The target is subunit IIA of a PTS sugar transporter from Sporomusaceae, and the sequence may represent just one domain of it. The site spans strands and neighbouring loops, where nonpolar side chains and histidines are bordered by acidic residues.

Target sequence: MFSFLQRNAKSFQLHAPAPGNVLPLANVPDAAFAGNLLGEGFAVEPEGHQIFSPCDGMIALIAPTKHAIALTTENGLEILIHVGLDTVELNGEGFEIHVQVDQKVSKGDLLLSFDPRVLAAHNKSSITPVVVTNSASMVQKAVFSANANAQAPCCLTLK

Starting binder, 86 residues: SEDEEERREVAVRKAVKLFAYEMMDAIEKIAELLLNPDDFDEEEFDKLINRYNNTKENMRKILKPKDVDKVDKLVKKFIKKLEKQQ

Co-folded model of the target and the binder:
Amino acid sequence: MFSFLQRNAKSFQLHAPAPGNVLPLANVPDAAFAGNLLGEGFAVEPEGHQIFSPCDGMIALIAPTKHAIALTTENGLEILIHVGLDTVELNGEGFEIHVQVDQKVSKGDLLLSFDPRVLAAHNKSSITPVVVTNSASMVQKAVFSANANAQAPCCLTLK
Amino acid sequence: SEDEEERREVAVRKAVKLFAYEMMDAIEKIAELLLNPDDFDEEEFDKLINRYNNTKENMRKILKPKDVDKVDKLVKKFIKKLEKQQ
Repeated sequence: MFSFLQRNAKSFQLHAPAPGNVLPLANVPDAAFAGNLLGEGFAVEPEGHQIFSPCDGMIALIAPTKHAIALTTENGLEILIHVGLDTVELNGEGFEIHVQVDQKVSKGDLLLSFDPRVLAAHNKSSITPVVVTNSASMVQKAVFSANANAQAPCCLTLK
Repeated sequence: SEDEEERREVAVRKAVKLFAYEMMDAIEKIAELLLNPDDFDEEEFDKLINRYNNTKENMRKILKPKDVDKVDKLVKKFIKKLEKQQ
């Protein structure tokens, strides 16, 4: 049985970065995310306007337009959190960053907030992909749960 | 220190991927607009051009020329892919 032979394989849980509807990456209405251009992952449609860390890690990058944050886990996973779709066009309007580069974060720590009225005024979706940008080298298998109340909707089996 | 240099290299790699994504996504959407001239949305076209140019400006402020070249190579390769779909 191959499953019990893998019981010592390293696994890693990605938590939803916000309360809301989780969806498989393939269902994100952006061809690059849906086609895994940036890696394996999932997305959430936030119910609120705050984005929290999906895992423990260290902040590696804050986009100059404040719509995206990247972090690196102790296991070497490179996580990108991209708030909304096409939100780079907002040029930082409506985003507030609550962390800094090289800051250690824990799962559930506040990373940023956004003003939903600004997104709505510019017809921007708030759908927020969470992707592992080094999936090809680090991830053997990614499993998404379609359960709407799943707190860890994406489980990675690491290489 | 060596630890700071490693973190900086990770940050640069992530920035290259993000800037390349934002630029390639803009180009793909521009190409879609140009392929449908009967429904051409000039306002959306102008927004996409501004997005592309602003992303390039941000990239050049933050990245050294060698890392800008990495992004430009990715974008150029992507443009050639789209041109084959003409």

All structures and binding outcomes here were computed, not measured.

The binder's first helix ran across the site, with L18 against target A63 and A68, Y21 against target A32, F33 and L38, and E22 hydrogen bonded to target H67 and H82. Its second helix reached target P64, D86, V88 and E89. Each trial edited the parent sequence, meaning the best design up to that point.

## Trial 1: R51W

R51W, in the second helix, made predicted affinity much lower. The arginine had formed salt bridges with target D86 and E89 while lying against V88. Tryptophan cannot pair charges, which may have mattered, but the variant could not be placed reliably enough to tell.

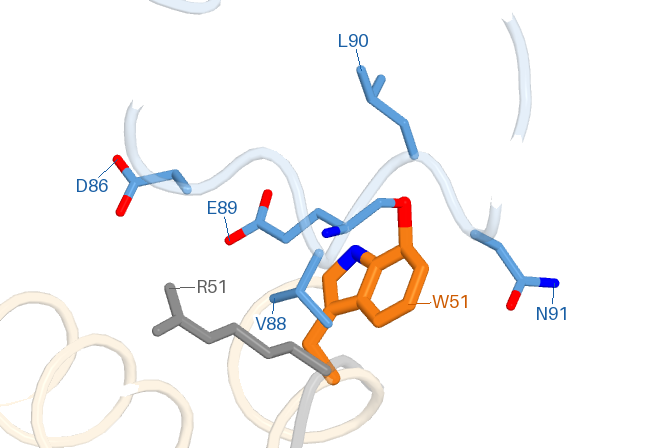
R51W near target D86, V88 and E89, with the old side chain gray, the new one orange and target residues blue. Only one of the repeated predictions is pictured each time, with dashes for its possible hydrogen bonds; the text counts only contacts that most of the models share.

## Trial 2: V10A

With V10A, in the first helix, the modelled interface improved. Valine had only grazed target A60, T72 and E78, and alanine still grazed the last two. Binder A11 now met target A60, and binder K14 switched its hydrogen bond from the backbone of target L71 to T72, though binder L18 and Y21 lost some packing. The smaller, helix-favoring residue perhaps let the helix settle differently. V10A was carried forward.

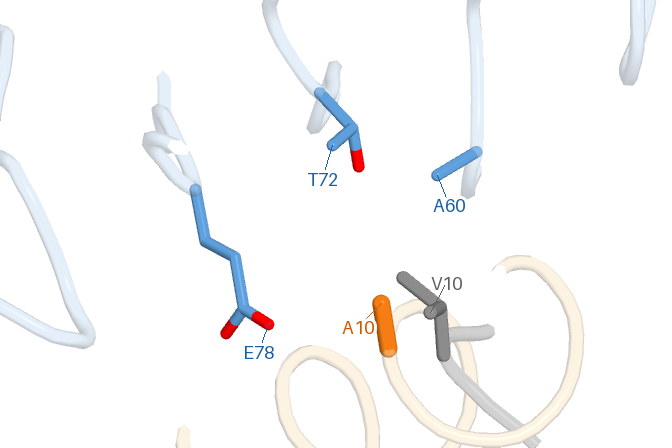
V10A beside target A60, T72 and E78.

## Trial 3: R7Y and N54R

R7Y and N54R together underperformed badly in silico. Both positions had been marginal, with R7 brushing target M58 and D102, and N54 brushing target N91. No dependable complex emerged, and the loss of such light contacts does not explain the result.

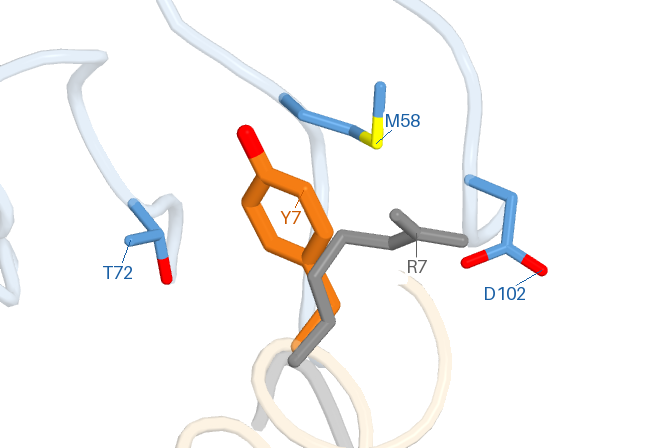
R7Y with target M58, T72 and D102.

## Trial 4: R13Y and K29A

Predicted affinity fell sharply with R13Y and K29A. These first-helix edits removed the salt bridges from R13 to target E78 and from K29 to target D86. Losing charge pairing at both ends of the site is a plausible cause, but the variant's placement was uncertain and neither edit was isolated.

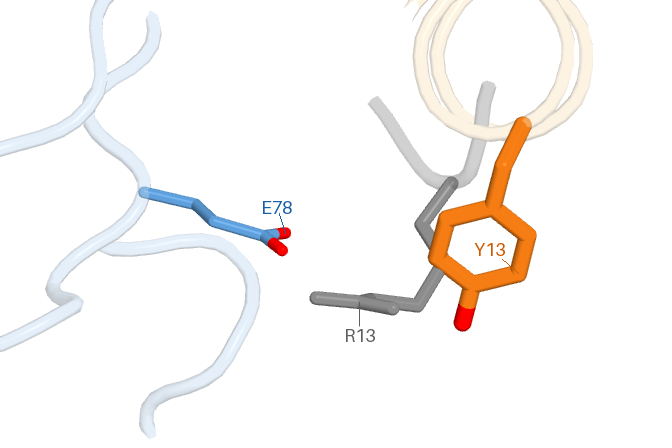
R13Y next to target E78.

## Trial 5: K29R and R51L

The modelled interface deteriorated severely under K29R and R51L. Both original residues had paired with target D86, and R51 also with target E89. The edits kept the charge at 29 but removed it at 51. Without a trustworthy binding geometry, their effects could not be separated.

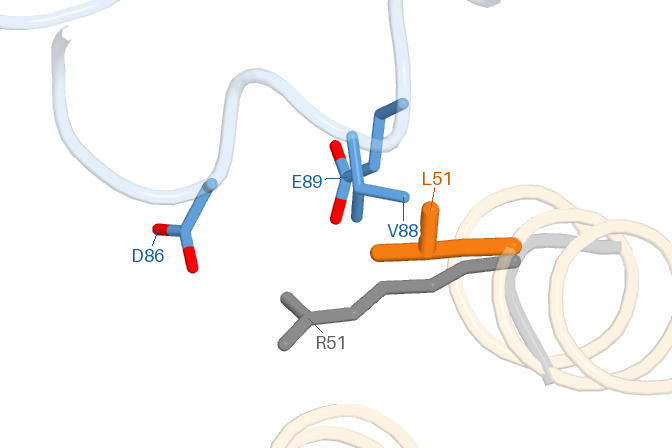
R51L overlaid on the parent's pose, near target D86, V88 and E89.

## Trial 6: K17L and K29R

Combining K17L with K29R gave far lower predicted affinity. Leucine cannot make K17's hydrogen bond to the backbone of target T133, although arginine could in principle retain K29's salt bridge to target D86. Again the binder had no reliable placement. K29R was common to this trial and the previous one, which made it suspect without establishing a cause.

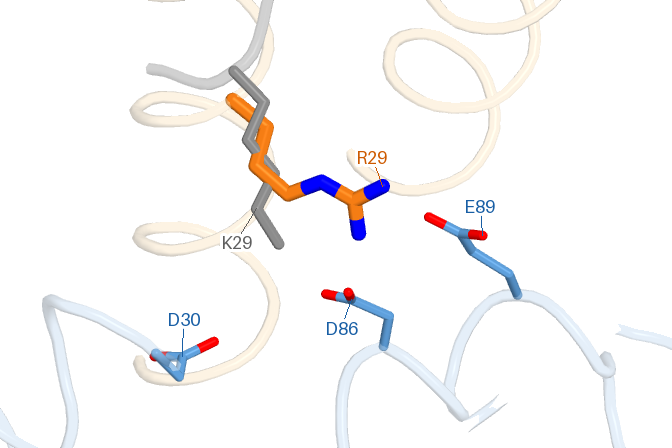
K29R superimposed on the parent's pose, with target D30, D86 and E89.

## Trial 7: K14L and K47R

K14L with K47R outperformed the parent sequence by a wide margin in silico. K14 had lain against target A60, A70 and E78, with a hydrogen bond to T72 and a salt bridge to E78. Leucine gave up those polar links and rested against target A70, E78 and T133, plausibly avoiding the cost of partly burying a charge.

In the second helix, K47 had lacked a lasting partner, whereas arginine formed a salt bridge with target E89, despite the nearby positive charge of target K124. Binder A10, L18 and Y21 also gained packing against target E78, L80 and D30, respectively. Both edits were carried forward, with their individual contributions unresolved.

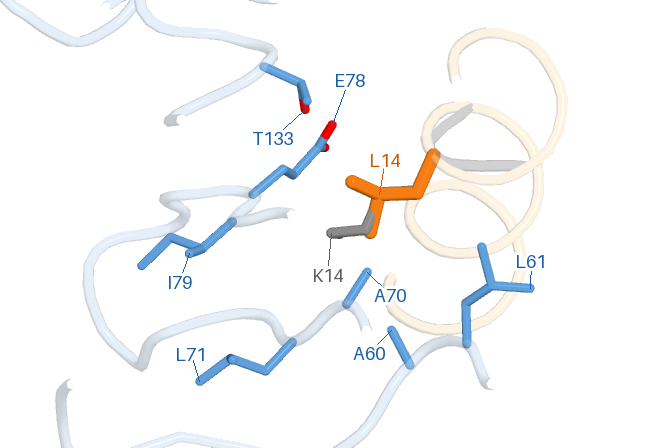
K14L among target A60, L61, A70, E78 and T133.

## Trial 8: E22D and R51Q

Predicted affinity was lower with E22D and R51Q. The shorter aspartate kept the hydrogen bonds to target H67 and H82 and the contact with V88. Glutamine stayed against target V88 and E89 but replaced the arginine's salt bridges with a hydrogen bond to D86. Binder E28 also came near the like-charged target D30. Shorter reach at 22 or altered electrostatics may have contributed, and the parent sequence was retained.

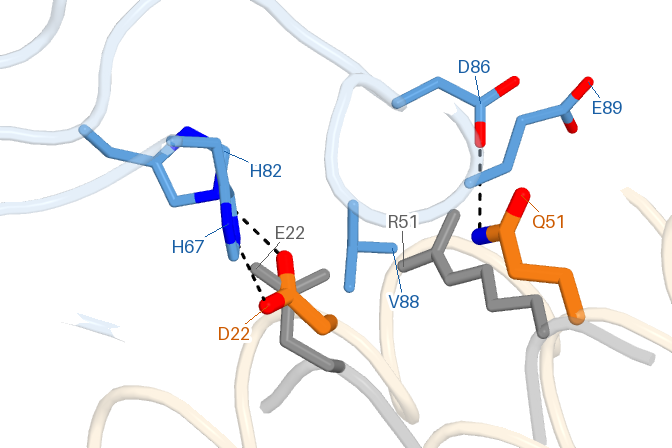
R51Q and E22D with target H67, H82, D86, V88 and E89.

## Trial 9: R7Y

R7Y alone left predicted affinity essentially unchanged. Arginine had leaned on target M58. Tyrosine extended that packing to target A60 and D102 and hydrogen bonded to D102 and the I59 backbone. These added contacts brought no advantage, so the edit was not kept. Its tolerance here suggests that trial 3 reflected N54R, the combination or the earlier parent sequence.

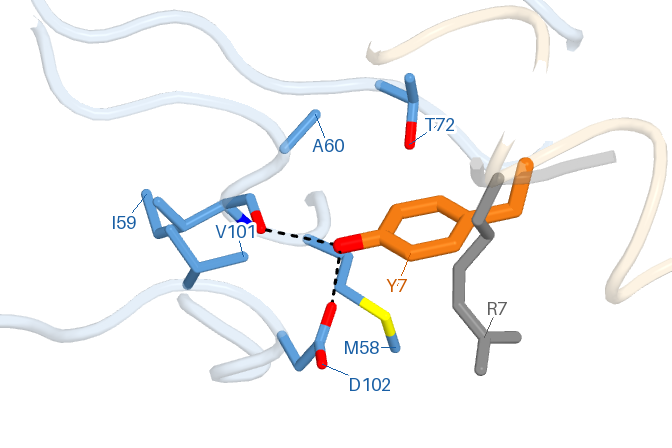
R7Y beside target M58, I59, A60 and D102.

## Trial 10: R51W

On this parent sequence, R51W performed about evenly in silico. The salt bridges disappeared, but the ring lay against target D86, V88 and E89. Binder F78 also reached target L37 and L38, and binder L82 reached target A31. The contrast with trial 1 shows that an edit's effect can depend on its background. Perhaps binder R47 now supplied enough positive charge near target E89. The edit was not adopted.

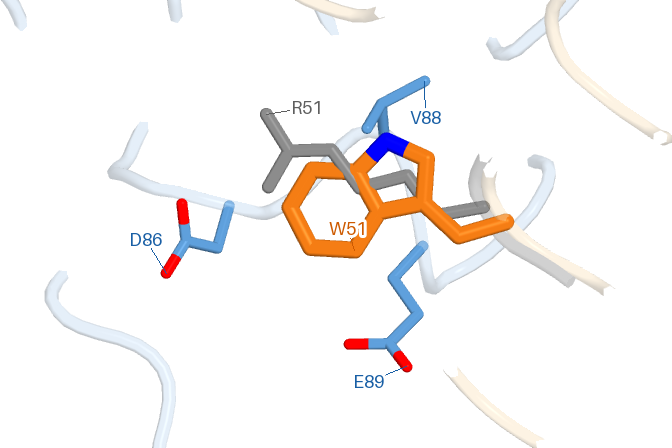
R51W against target D86, V88 and E89.

## Trial 11: R51W and Q85S

Pairing R51W with Q85S neither improved nor worsened the modelled interface appreciably. Tryptophan again traded salt bridges for packing, while binder F78 met target L37 and L38, and binder K81 met target L37. Position 85, in the third helix, had no persistent target contact with either side chain. The parent sequence stayed.

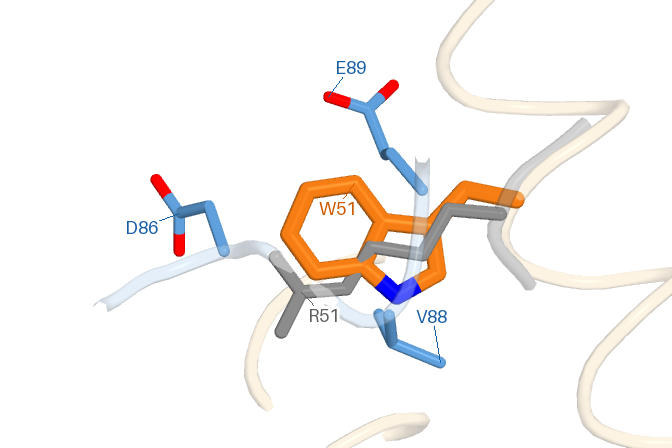
R51W alongside target D86, V88 and E89.

## Trial 12: R7Y and E28D

R7Y and E28D roughly matched the parent sequence in predicted affinity. Tyrosine repeated the packing and hydrogen bonds of trial 9. Neither acid at binder position 28 engaged the target steadily, consistent with shortening it having little effect. Neither edit was kept.

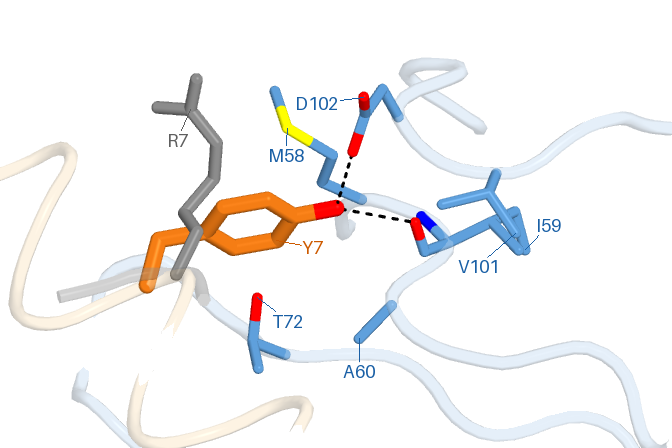
R7Y near target M58, I59, A60 and D102.

## Trial 13: E22I and R51Y

With E22I and R51Y, the modelled interface deteriorated greatly. Both new side chains touched only target V88, so the hydrogen bonds to target H67 and H82 and the salt bridges from position 51 were gone. Binder A15, L18 and F19 also lost contact with target L61, L80 and P64, respectively. Since this parent sequence had tolerated an aromatic ring at 51, leaving the histidines without their polar partner is the likelier cause, though E22I was not tested alone.

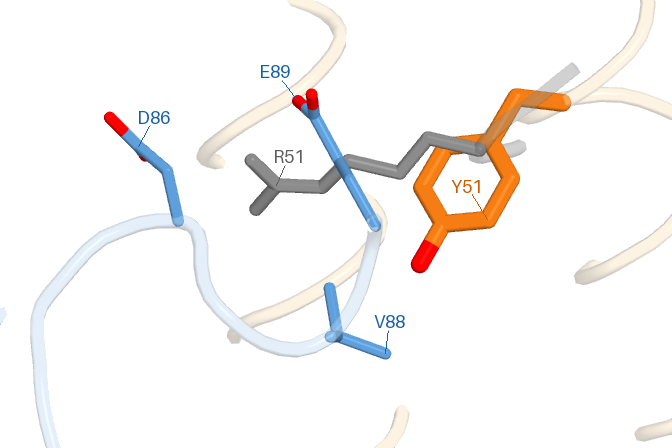
R51Y with target D86, V88 and E89.

## Trial 14: K17G

K17G made no real difference to predicted affinity. Glycine lost the hydrogen bond to the backbone of target T133 and merely skimmed target L38. That bond therefore appeared dispensable, perhaps because water competes well for a flexible surface lysine. The edit was not carried forward.

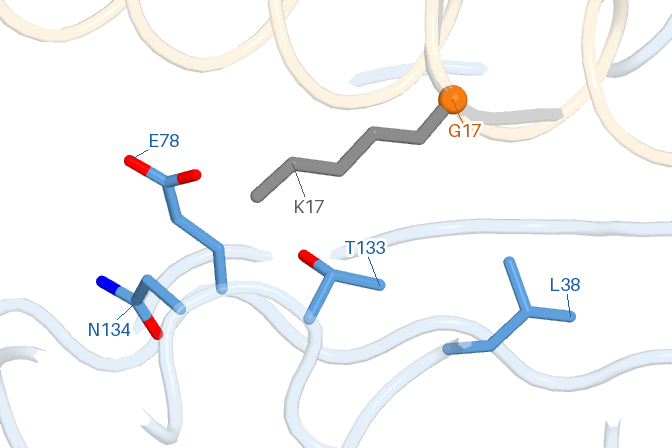
K17G near target L38, E78, T133 and N134.

## Trial 15: S1G

The modelled interface held steady with S1G. Neither serine nor glycine at the binder's N-terminus made sustained contact with the target, and the parent sequence remained.

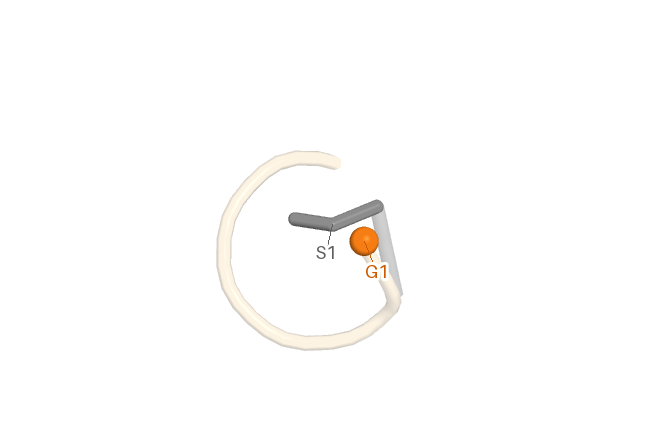
S1G, with no target residue near enough to be drawn.

## Trial 16: F19R and M24K

F19R with M24K underperformed heavily in silico. F19 had rested against target P64, and M24 had just reached target L37. Neither charged replacement kept a stable contact. Aromatic rings stack well on proline, so losing F19 is a reasonable explanation, although M24K or disturbed packing between the binder's helices could also have contributed.

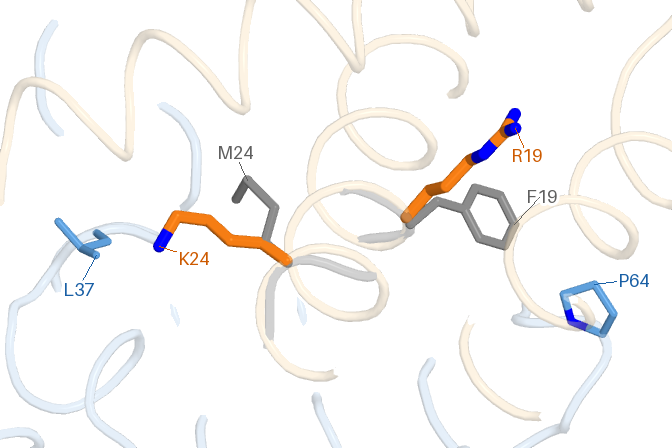
F19R and M24K with target L37 and P64.

## Trial 17: M24Y

Predicted affinity stayed about level with M24Y. Tyrosine exchanged methionine's glancing contact with target L37 for packing against target A32. Binder F78 and L82 reached target L37, and F78 also met target L38. This edge of the site accepted a ring without rewarding it, and the edit was dropped.

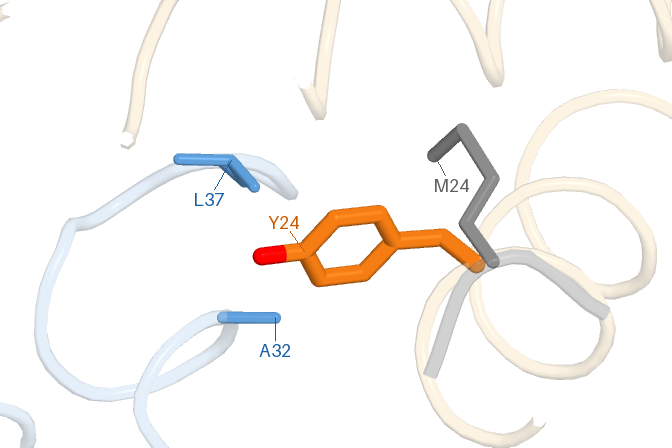
M24Y beside target A32 and L37.

## Trial 18: L14S and R47A

L14S and R47A together performed on a par with the parent sequence in silico, and were not kept. Serine only brushed target L61, A70, E78 and T133, and alanine lost the salt bridge to target E89. Leucine's packing and that salt bridge thus seemed inessential. The gain in trial 7 may have owed more to removing lysine, perhaps at 14, than to the new contacts, but no variant isolated this.

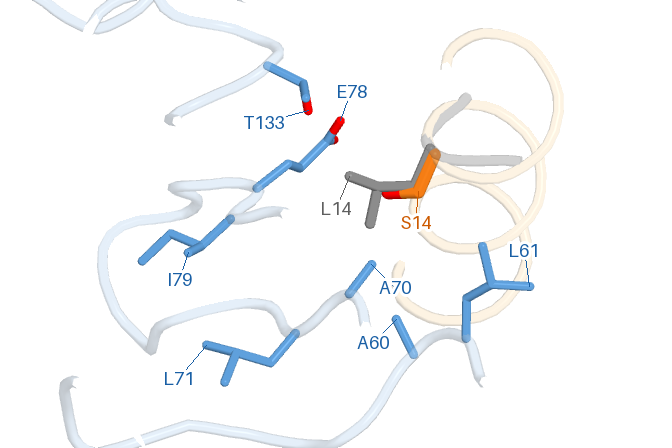
L14S among target L61, A70, E78 and T133.

## The overall best design

The best design came from trial 7. It carried V10A, K14L and K47R, had a confidently modelled interface and far outperformed the starting binder in silico.

Final sequence: SEDEEERREAAVRLAVKLFAYEMMDAIEKIAELLLNPDDFDEEEFDRLINRYNNTKENMRKILKPKDVDKVDKLVKKFIKKLEKQQ

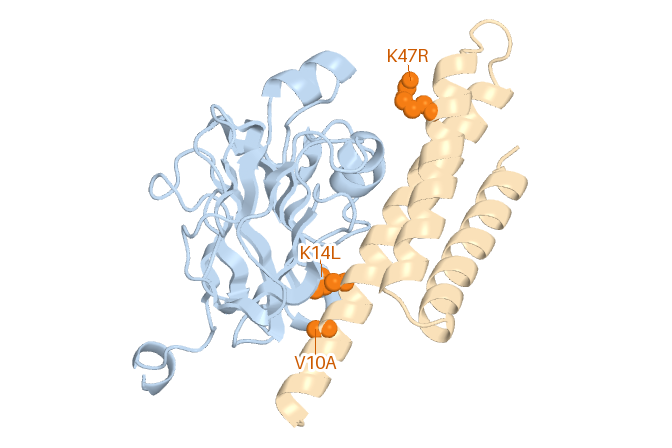
The whole final complex, with the target pale blue, the binder pale orange and side chains that differ from the start as orange spheres.

## What this target wants

The predictions favor a helix across the target's strands, with alanine rather than valine at binder position 10 and, more tentatively, an uncharged residue at 14. Binder A15, L18 and Y21 provided nonpolar and aromatic cover for target L61, A68, L80, F33 and L38, though they were never varied. Paired edits point toward keeping an aromatic residue at 19 against target P64, and glutamate at 22 for target H67 and H82.

Around the acidic border, the predictions favor retaining binder R13 for target E78, K29 for target D86, and at least one arginine at 47 or 51 for target E89. Tryptophan at 51 was tolerated only in the later background, which included R47. Extra aromatic contacts at 7 or 24 brought no computed benefit, and the hydrogen bond from K17 was expendable.

The changes to avoid, as far as these combined edits can show, are a nonpolar residue at 22, positive charges at 19 and 24 together, and the joint loss of the salt bridges from 13 and 29. Arginine at 29 or 54 also deserves caution, having appeared only in variants with much lower predicted affinity.